The target is a ricin-type beta-trefoil lectin-like domain from Lentzea.

Target sequence: MSVTADDFHHIVNTATDKCVDIVNGSTANGARAHQWDCEGDSSQLWASVDLGNGFVQFVNQNSGRCLSLVWGTLIVDQRSCNATDQRQWWQWQPADVFGNLVLVTPPAGGSACLALLPFSNRNGTRIGIADCATTSSQIWHTEQD

Starting minibinder sequence: QPPFNSQKAFKDLIKMLMKKLKASGGSKKAKKDYKFLLKMQKKDFDDVDYDDWDRIFDIVLDN

Predicted structure:
């Protein structure tokens, strides 16, 4: 599936105004996500690929890889895109007037949400998952570059 | 299926990492990391701070 530059957006924590970023601009499978100042680098730009079932994959502009939950951990990384891998299935759900939860369904069942671990305004704050809650660590929005 | 639970997932992560470190042959770094994880094992998910998470993530990466 082709994706154009106009399809890419930042995923921004509404409270910190910082972007989901892949550490060191890595193109590797397994490179971790953290928050970083929104500087327009391709490692912070994501395309939403609609799976047609209420979920999307987030494709990193820099690597072409998908945002993914790491099994057996609370960690989020990038992995080769696989449309049948539910670890890569994310869903925007309105949380409040300022932003949204970003939900994933873990293999054990239930729902979890993209989260700063812990809430912090610092560059380099790790990104993973937690119980879905309307808290600053879990409220996100998109911004076009 | 029970809902995802952050506290349980955190405790399971710590347990998994401690198990991996015990199997690794007991390097000086592994012993220090194990001692740190014993401290994390006593924490609630909500009490884990920035430096703790940063170090936990590094331990995951290393193992």
């Amino acid at each position: 599936m082709s994706v154009t530059a106009d399809d890419f957006h930042h995923i921004v924590n509404t409270a910190t105004d910082k972007c989901v970023d892949i550490v060191n601009g890595s193109t590797a499978n397994g490179a971790r996500a953290h928050q970083w100042d929104c500087e327009g680098d391709s490692s912070q730009l994501w395309a939403s690929v609609d799976l047609g079932n209420g979920f999307v994959q987030f494709v990193n502009q820099n690597s072409g890889r998908c945002l993914s939950l790491v099994w057996g951990t609370l960690i989020v990384d990038q992995r080769s895109c696989n449309a049948t891998d539910q670890r890569q299935w994310w869903q925007w759900q309105p949380a409040d007037v300022f932003g949204n939860l970003v939900l994933v369904t873990p293999p054990a069942g239930g729902s979890a949400c993209l989260a700063l671990l812990p809430f912090s305004n610092r560059n380099g704050t790790r990104i993973g998952i937690a119980d879905c809650a309307t808290t600053s660590s879990q409220i996100w929005h998109t911004e076009q570059d | 299926q029970p809902p995802f639970n952050s506290q349980k997932a955190f405790k399971d992560l710590i347990k998994m990492l401690m198990k991996k470190l015990k199997a690794s042959g007991g390097s000086k770094k592994a012993k220090k990391d194990y001692k740190f994880l014993l401290k994390m094992q006593k924490k609630d998910f909500d009490d884990v701070d920035y430096d703790d998470w940063d170090r936990i993530f590094d331990i995951v990466l290393d193992n």

All structures and binding effects here are computed, not measured.

## Design 1: P3L/V48P/V60L

Binder P3 and V48 graze target G110 and P118, respectively, while binder V60 rests against target I75. Should we worry that P3L/V48P/V60L might wreck binding?

No, it is predicted to enhance it, and all three mutations carry forward. L3 packs against target G109 and G110, L60 reaches target R32 as well as I75, and P48 stays marginal. Binder F4 gains a backbone hydrogen bond to target G109, and binder D51 a salt bridge to target R122. The leucines may fit more snugly, but no mutation can be credited separately.

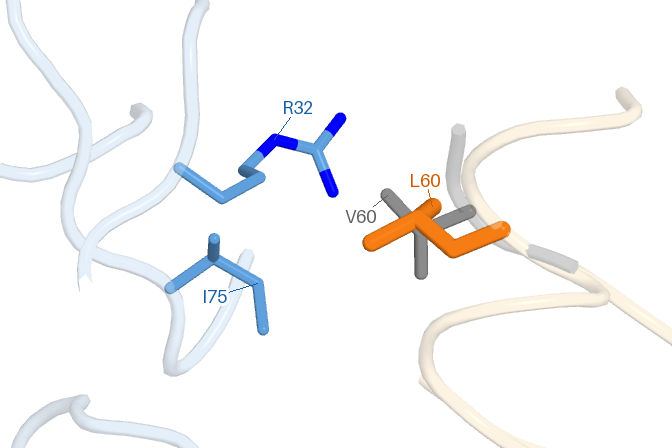
V60L beside target R32 and I75, with the old side chain gray, the new one orange and target residues blue. These views use one predicted model apiece and draw its polar contacts as dashes; the text goes by what most predictions agree on, which may be fewer bonds.

## Design 2: L3P

Binder L3 lies against target loop residues G109 and G110. What does the reversal L3P mean for target engagement?

Predicted engagement is weaker, so L3 stays. Proline only brushes target G110, and binder F4 loses its backbone hydrogen bond. Leucine probably seats this binder loop better.

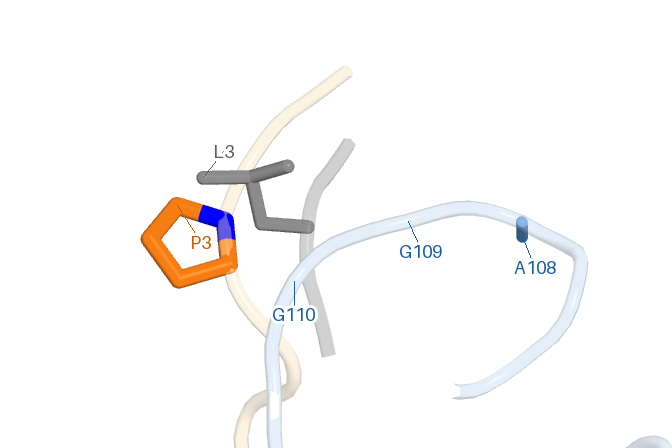
L3P beside target A108, G109 and G110.

## Design 3: L3F/F4D/N5H

Binder L3 contacts target G109 and G110, F4 nestles among target L74, P106, A112, I129 and A130, and N5 skims target D131. Is L3F/F4D/N5H enhancing, neutral or detrimental?

Strongly detrimental to predicted affinity. F3 finds no lasting contact, while D4 and H5 hardly reach the target. Placing charged aspartate at a hydrophobic patch is a likely cause, though the other mutations may contribute.

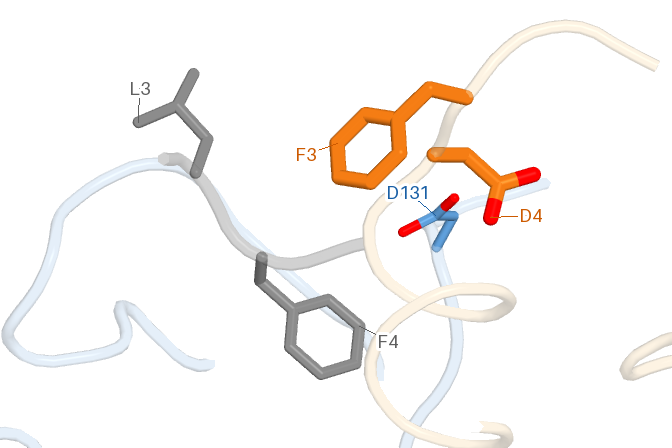
F4D and L3F near target D131, with the old binder laid onto the new pose.

## Design 4: S6K/Y50S/W53N

Binder S6 hydrogen-bonds to target D131, Y50 lies along the target's R122–T125 loop, and W53 covers target L74, L117 and P118. True or false: S6K/Y50S/W53N binds less well than the best design so far?

True, it is predicted to bind far less well, and no reliable bound arrangement emerges. Removing two aromatic rings and serine's hydroxyl probably strips away several supports at once.

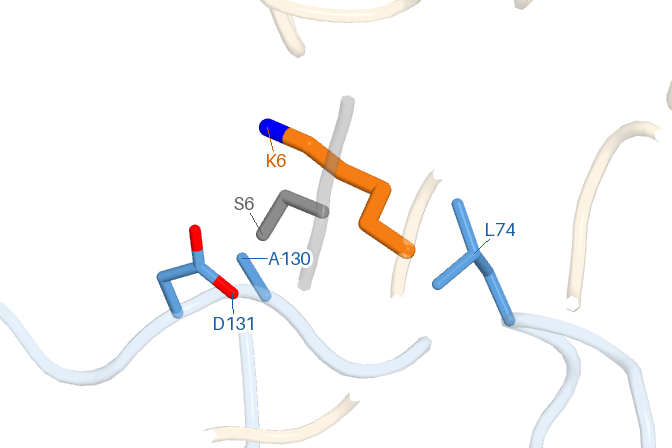
S6K beside target L74, A130 and D131.

## Design 5: Y50S

In the binder's third helix, Y50 packs against target R122, G124 and T125 and hydrogen-bonds to the backbone of target N123. Does Y50S alone tend to improve or spoil binding?

It is predicted to spoil it badly. Serine makes only glancing contact with target P118 and S120, and seems too short to reach the surface that the ring covers.

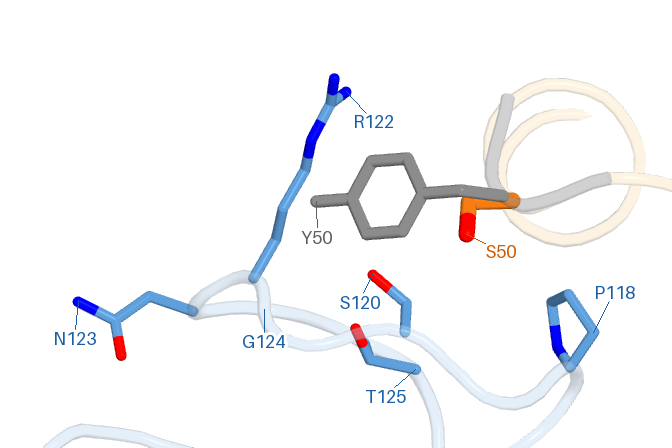
Y50S beside target P118, S120 and R122–T125.

## Design 6: A9Q

A9, in the binder's first helix, sits against target L74. Is binding lower or higher after A9Q?

Lower, by prediction. Glutamine still contacts L74, but binder F4 shifts its packing and loses its backbone hydrogen bond. A longer side chain may crowd this close approach.

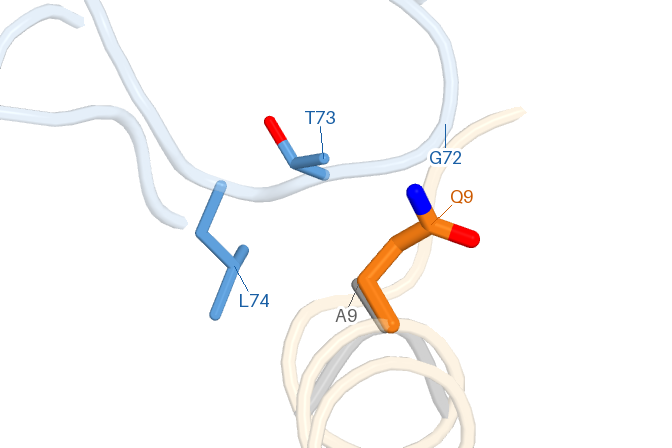
A9Q beside target G72, T73 and L74.

## Design 7: F45P/D49N/F57P

Binder F45 contacts target L74, L117 and A130, D49 grazes target P118, and F57 meets target I75, L117 and R126. Is there reason to fear for binding with F45P/D49N/F57P?

Yes, binding is predicted to worsen greatly, with no convincing placement on the target. Two aromatic rings disappear, and proline may also distort the third helix at position 57.

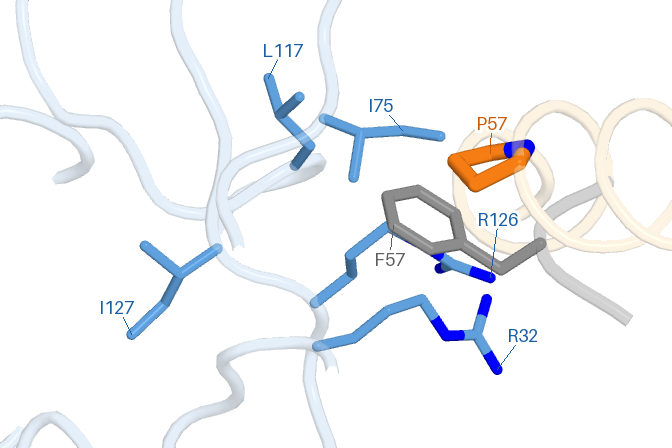
F57P beside target R32, I75, L117, R126 and I127.

## Design 8: F4V

Binder F4 fills the hydrophobic patch formed by target L74, P106, A112, I129 and A130. What consequence would you predict for F4V?

Engagement is expected to be much weaker, and the complex cannot be modelled with confidence. Valine is also hydrophobic, so the patch probably needs the ring's size and shape too.

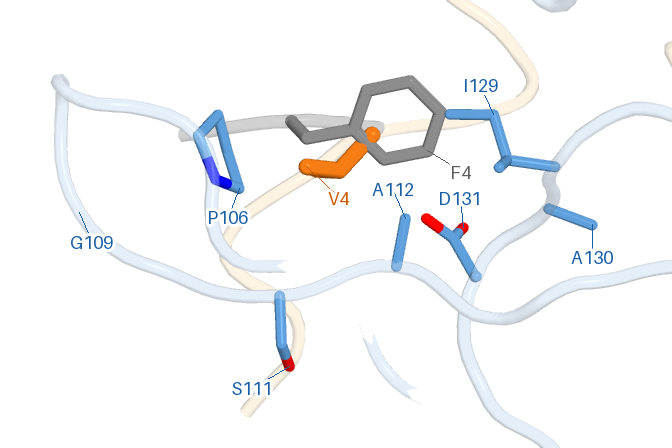
F4V beside target P106, A112, I129 and A130.

## Design 9: F45Y/F57Y/L60W

Binder F45 touches target L74, L117 and A130, F57 touches target I75, L117 and R126, and L60 touches target R32 and I75. How would you classify F45Y/F57Y/L60W: enhancing, neutral or detrimental?

Severely detrimental in the prediction, leaving no trustworthy pose to inspect. A buried hydroxyl at 45 or excess bulk at 60 could be responsible, but this design cannot separate the mutations.

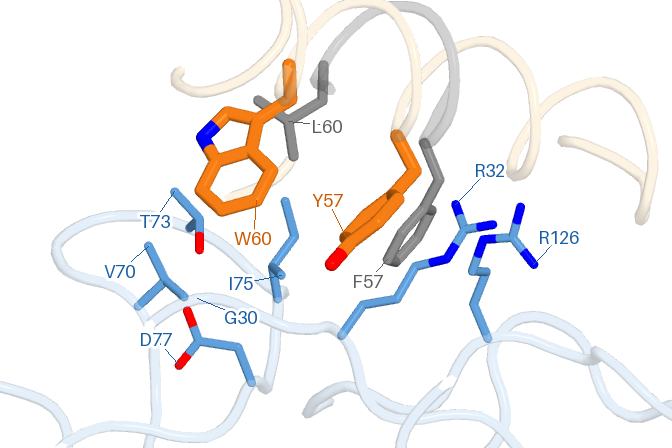
F57Y and L60W beside target R32, T73, I75 and R126.

## Design 10: S6H/A9L/W53I

Binder S6 hydrogen-bonds to target D131, while A9 and W53 share target L74, with W53 also reaching target L117 and P118. True or false: S6H/A9L/W53I falls short of the best design so far?

True, computed binding is far poorer, and the binder's position is uncertain. Enlarging two small residues while shrinking a large one plausibly ruins the match between the surfaces.

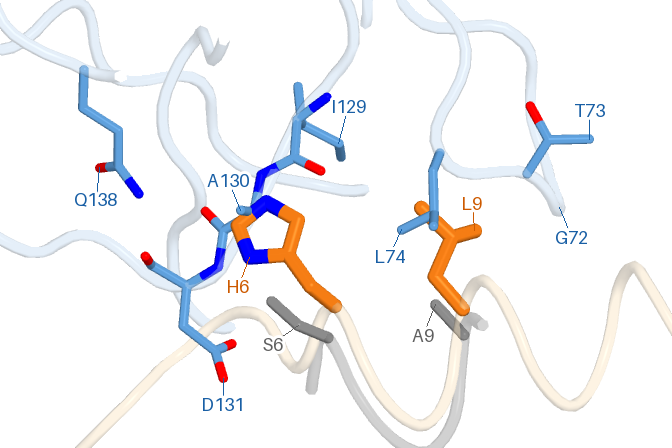
S6H and A9L near target T73, L74, A130 and D131, with the variant laid onto the earlier design's pose.

## Design 11: Y50F

Binder Y50 lays its ring on target R122, G124 and T125 and hydrogen-bonds to the backbone of target N123. Would Y50F improve binding or spoil it?

It seems to do neither in the prediction, so Y50 stays. Phenylalanine loses the hydrogen bond but keeps the packing. Set beside Y50S, this suggests that the ring matters much more than the hydroxyl.

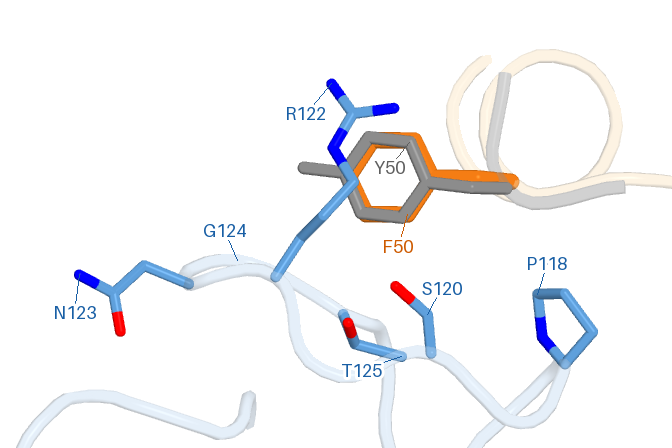
Y50F beside target P118, S120 and R122–T125.

## Design 12: L3T/S6V/P48F

Binder L3 rests on target G109 and G110, S6 hydrogen-bonds to target D131, and P48 brushes target P118. Does L3T/S6V/P48F leave binding lower or higher?

Predicted binding is much lower. V6 packs against target I129, A130 and D131 and keeps its backbone hydrogen bond, but the side-chain bonds vanish. T3 and F48 scarcely make contact, and binder F4 and A9 lose interactions. Extra packing may be a poor substitute for serine's hydroxyl, although S6V is not tested alone.

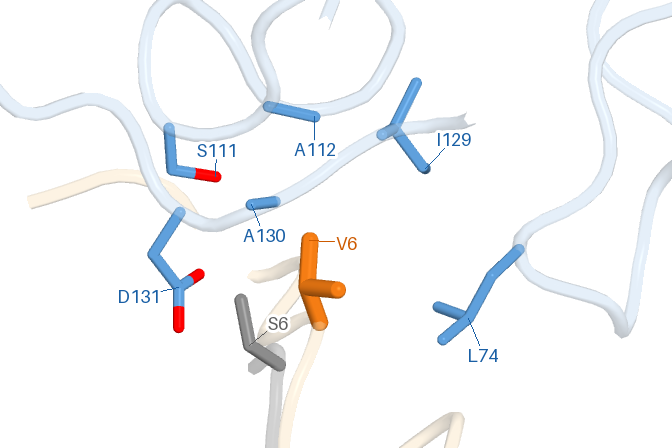
S6V beside target I129, A130 and D131.

## Design 13: P2Q/F45M/Y50D

Binder P2 skims target A108, F45 covers target L74, L117 and A130, and Y50 lines the target's R122–T125 loop. Should P2Q/F45M/Y50D worry us?

Yes, modelled binding deteriorates sharply, with no dependable pose. Losing the ring at 50 may be enough, judging by Y50S, and flexible methionine at 45 could add to the cost.

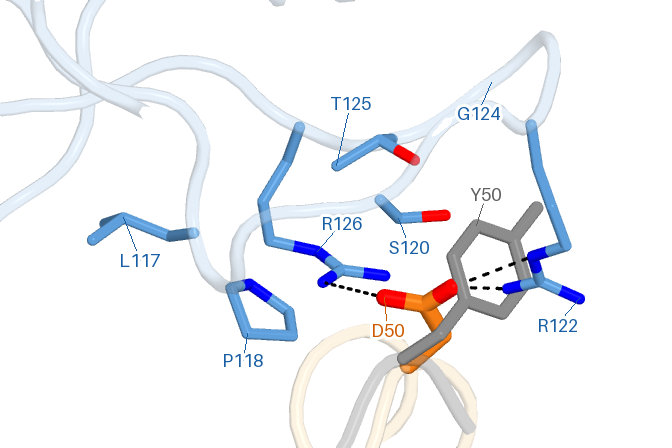
Y50D beside target P118, R122, G124 and T125.

## Design 14: L61D

L61, near the end of the binder's third helix, has no persistent contact with the target. What should L61D do to engagement?

Predicted engagement is stronger, and this becomes the best design so far. D61 forms a salt bridge with target R32, and binder F57 trades target I75 for R32. Binder F4 loses its contact with target P106 and its backbone hydrogen bond, but the new charge pair probably outweighs those losses.

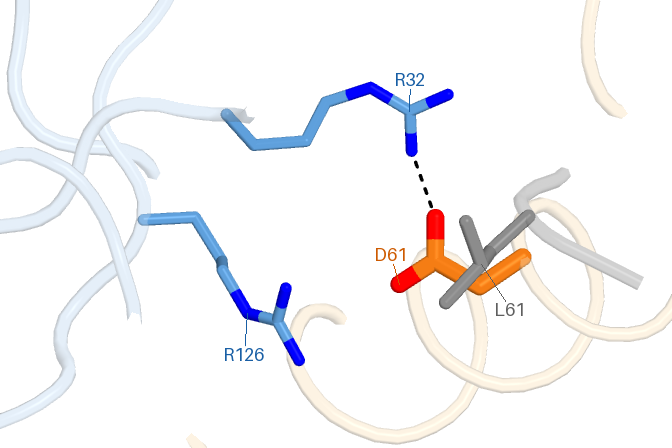
L61D beside target R32 and R126.

## Design 15: A9M

With D61 in place, binder A9 still sits against target L74. Is A9M enhancing, neutral or detrimental for affinity?

Detrimental, as computed. Methionine spreads across target G72, T73 and L74, so lost contacts do not explain the result. Since polar glutamine and nonpolar methionine both fare worse, size is the likelier problem.

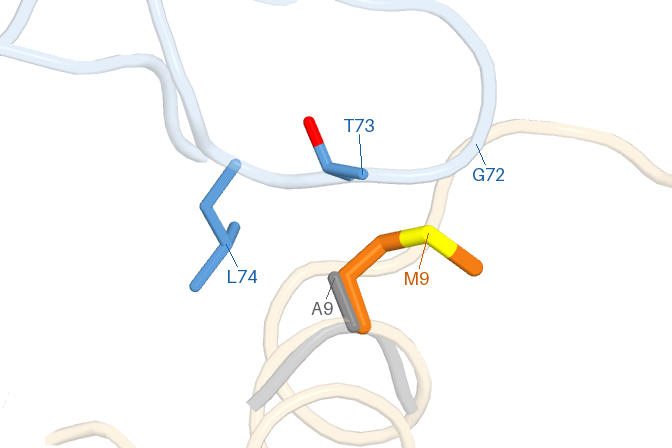
A9M beside target G72, T73 and L74.

## Design 16: F57Y

Binder F57 now leans on target R32, L117 and R126. True or false: with F57Y, the binder no longer binds as well as the best design so far?

False, it is predicted to bind about as well, and F57 is kept. Tyrosine holds both arginines and exchanges target L117 for I75. This partly polar site apparently tolerates a hydroxyl, which points suspicion in design 9 toward F45Y, L60W or the combination.

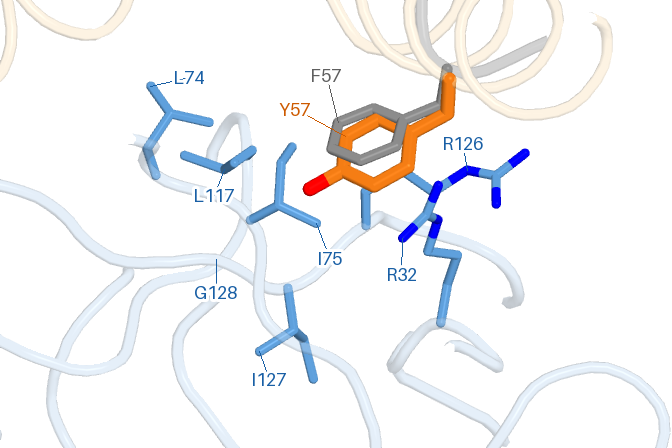
F57Y beside target R32, I75, L117 and R126.

## Design 17: L3P/D52E/L60V

Binder L3 now only grazes target A108–G110, D52 has no stable target partner, and L60 contacts target R32 and I75. Is binding lower or higher after L3P/D52E/L60V?

It is predicted to be lower. Contacts at positions 3 and 52 are unchanged, but V60 and binder F57 both lose target R32, and binder Y50 slips from target N123 and G124. Valine's shorter reach may matter, though L3P already does harm alone in design 2.

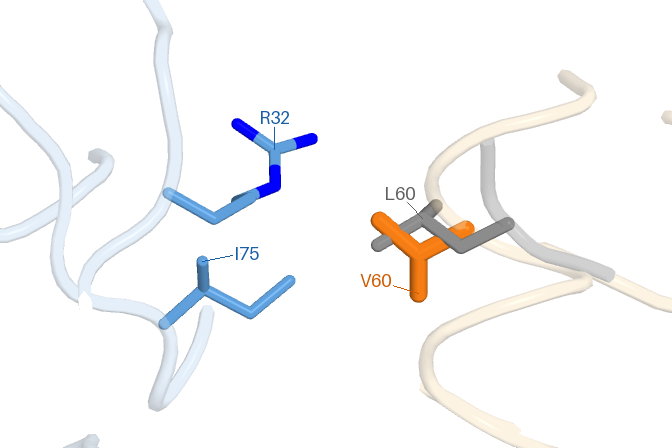
L60V beside target R32 and I75.

## Design 18: F45R/D51F/W53Y

Binder F45 and W53 both cover target L74 and L117, while binder D51 pairs with target R122. What follows for engagement from F45R/D51F/W53Y?

Far weaker engagement is predicted, without a credible bound structure. The mutations put a charge at a hydrophobic patch, remove a salt bridge and shrink a ring, and any of these could contribute.

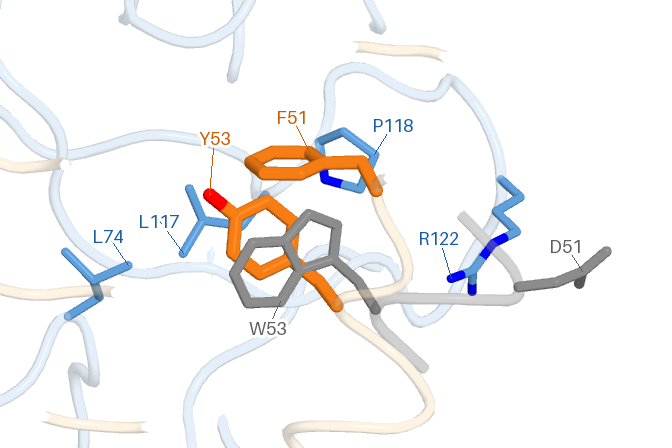
W53Y and D51F beside target L74, L117, P118 and R122.

## What this target wants

The best design overall is design 14, which carries P3L/V48P/V60L/L61D and is predicted to bind far better than the start, with a confidently modelled interface.

Final sequence: QPLFNSQKAFKDLIKMLMKKLKASGGSKKAKKDYKFLLKMQKKDFDDPDYDDWDRIFDILDDN

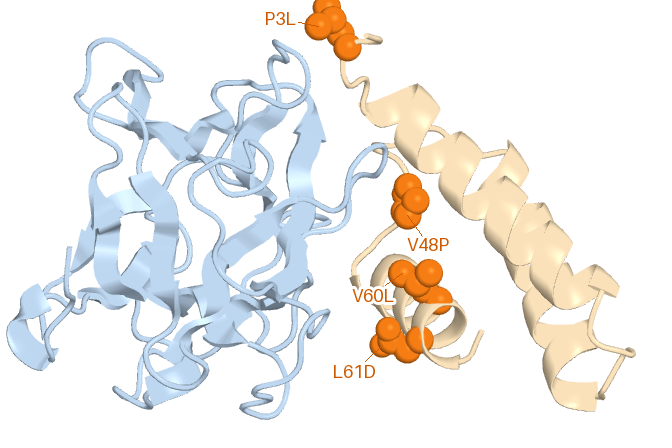
The final complex, with the target pale blue, the binder pale orange and side chains that differ from the start as orange spheres.

The predictions favor an aromatic core, with binder F4, F45 and W53 covering the hydrophobic surface around target L74, L117 and A130. Only F4 among these is tested alone. Binder position 50 wants a ring against the target's R122–T125 loop, and phenylalanine and tyrosine serve about equally there and at 57.

Around this core, the favored design pairs binder acids with target arginines: D51 with R122, D54 and D58 with R126, and D61 with R32, the only pair isolated by a single mutation. It keeps leucine at 3 and, less certainly, at 60. The binder's first helix does best with small residues, S6 hydrogen-bonding to target D131 and A9 fitting against target L74.

The predictions argue against removing the rings at 4 or 50, enlarging A9 or placing proline at 3. Combined mutations also suggest avoiding charges in the core, proline within the third helix and replacements for S6.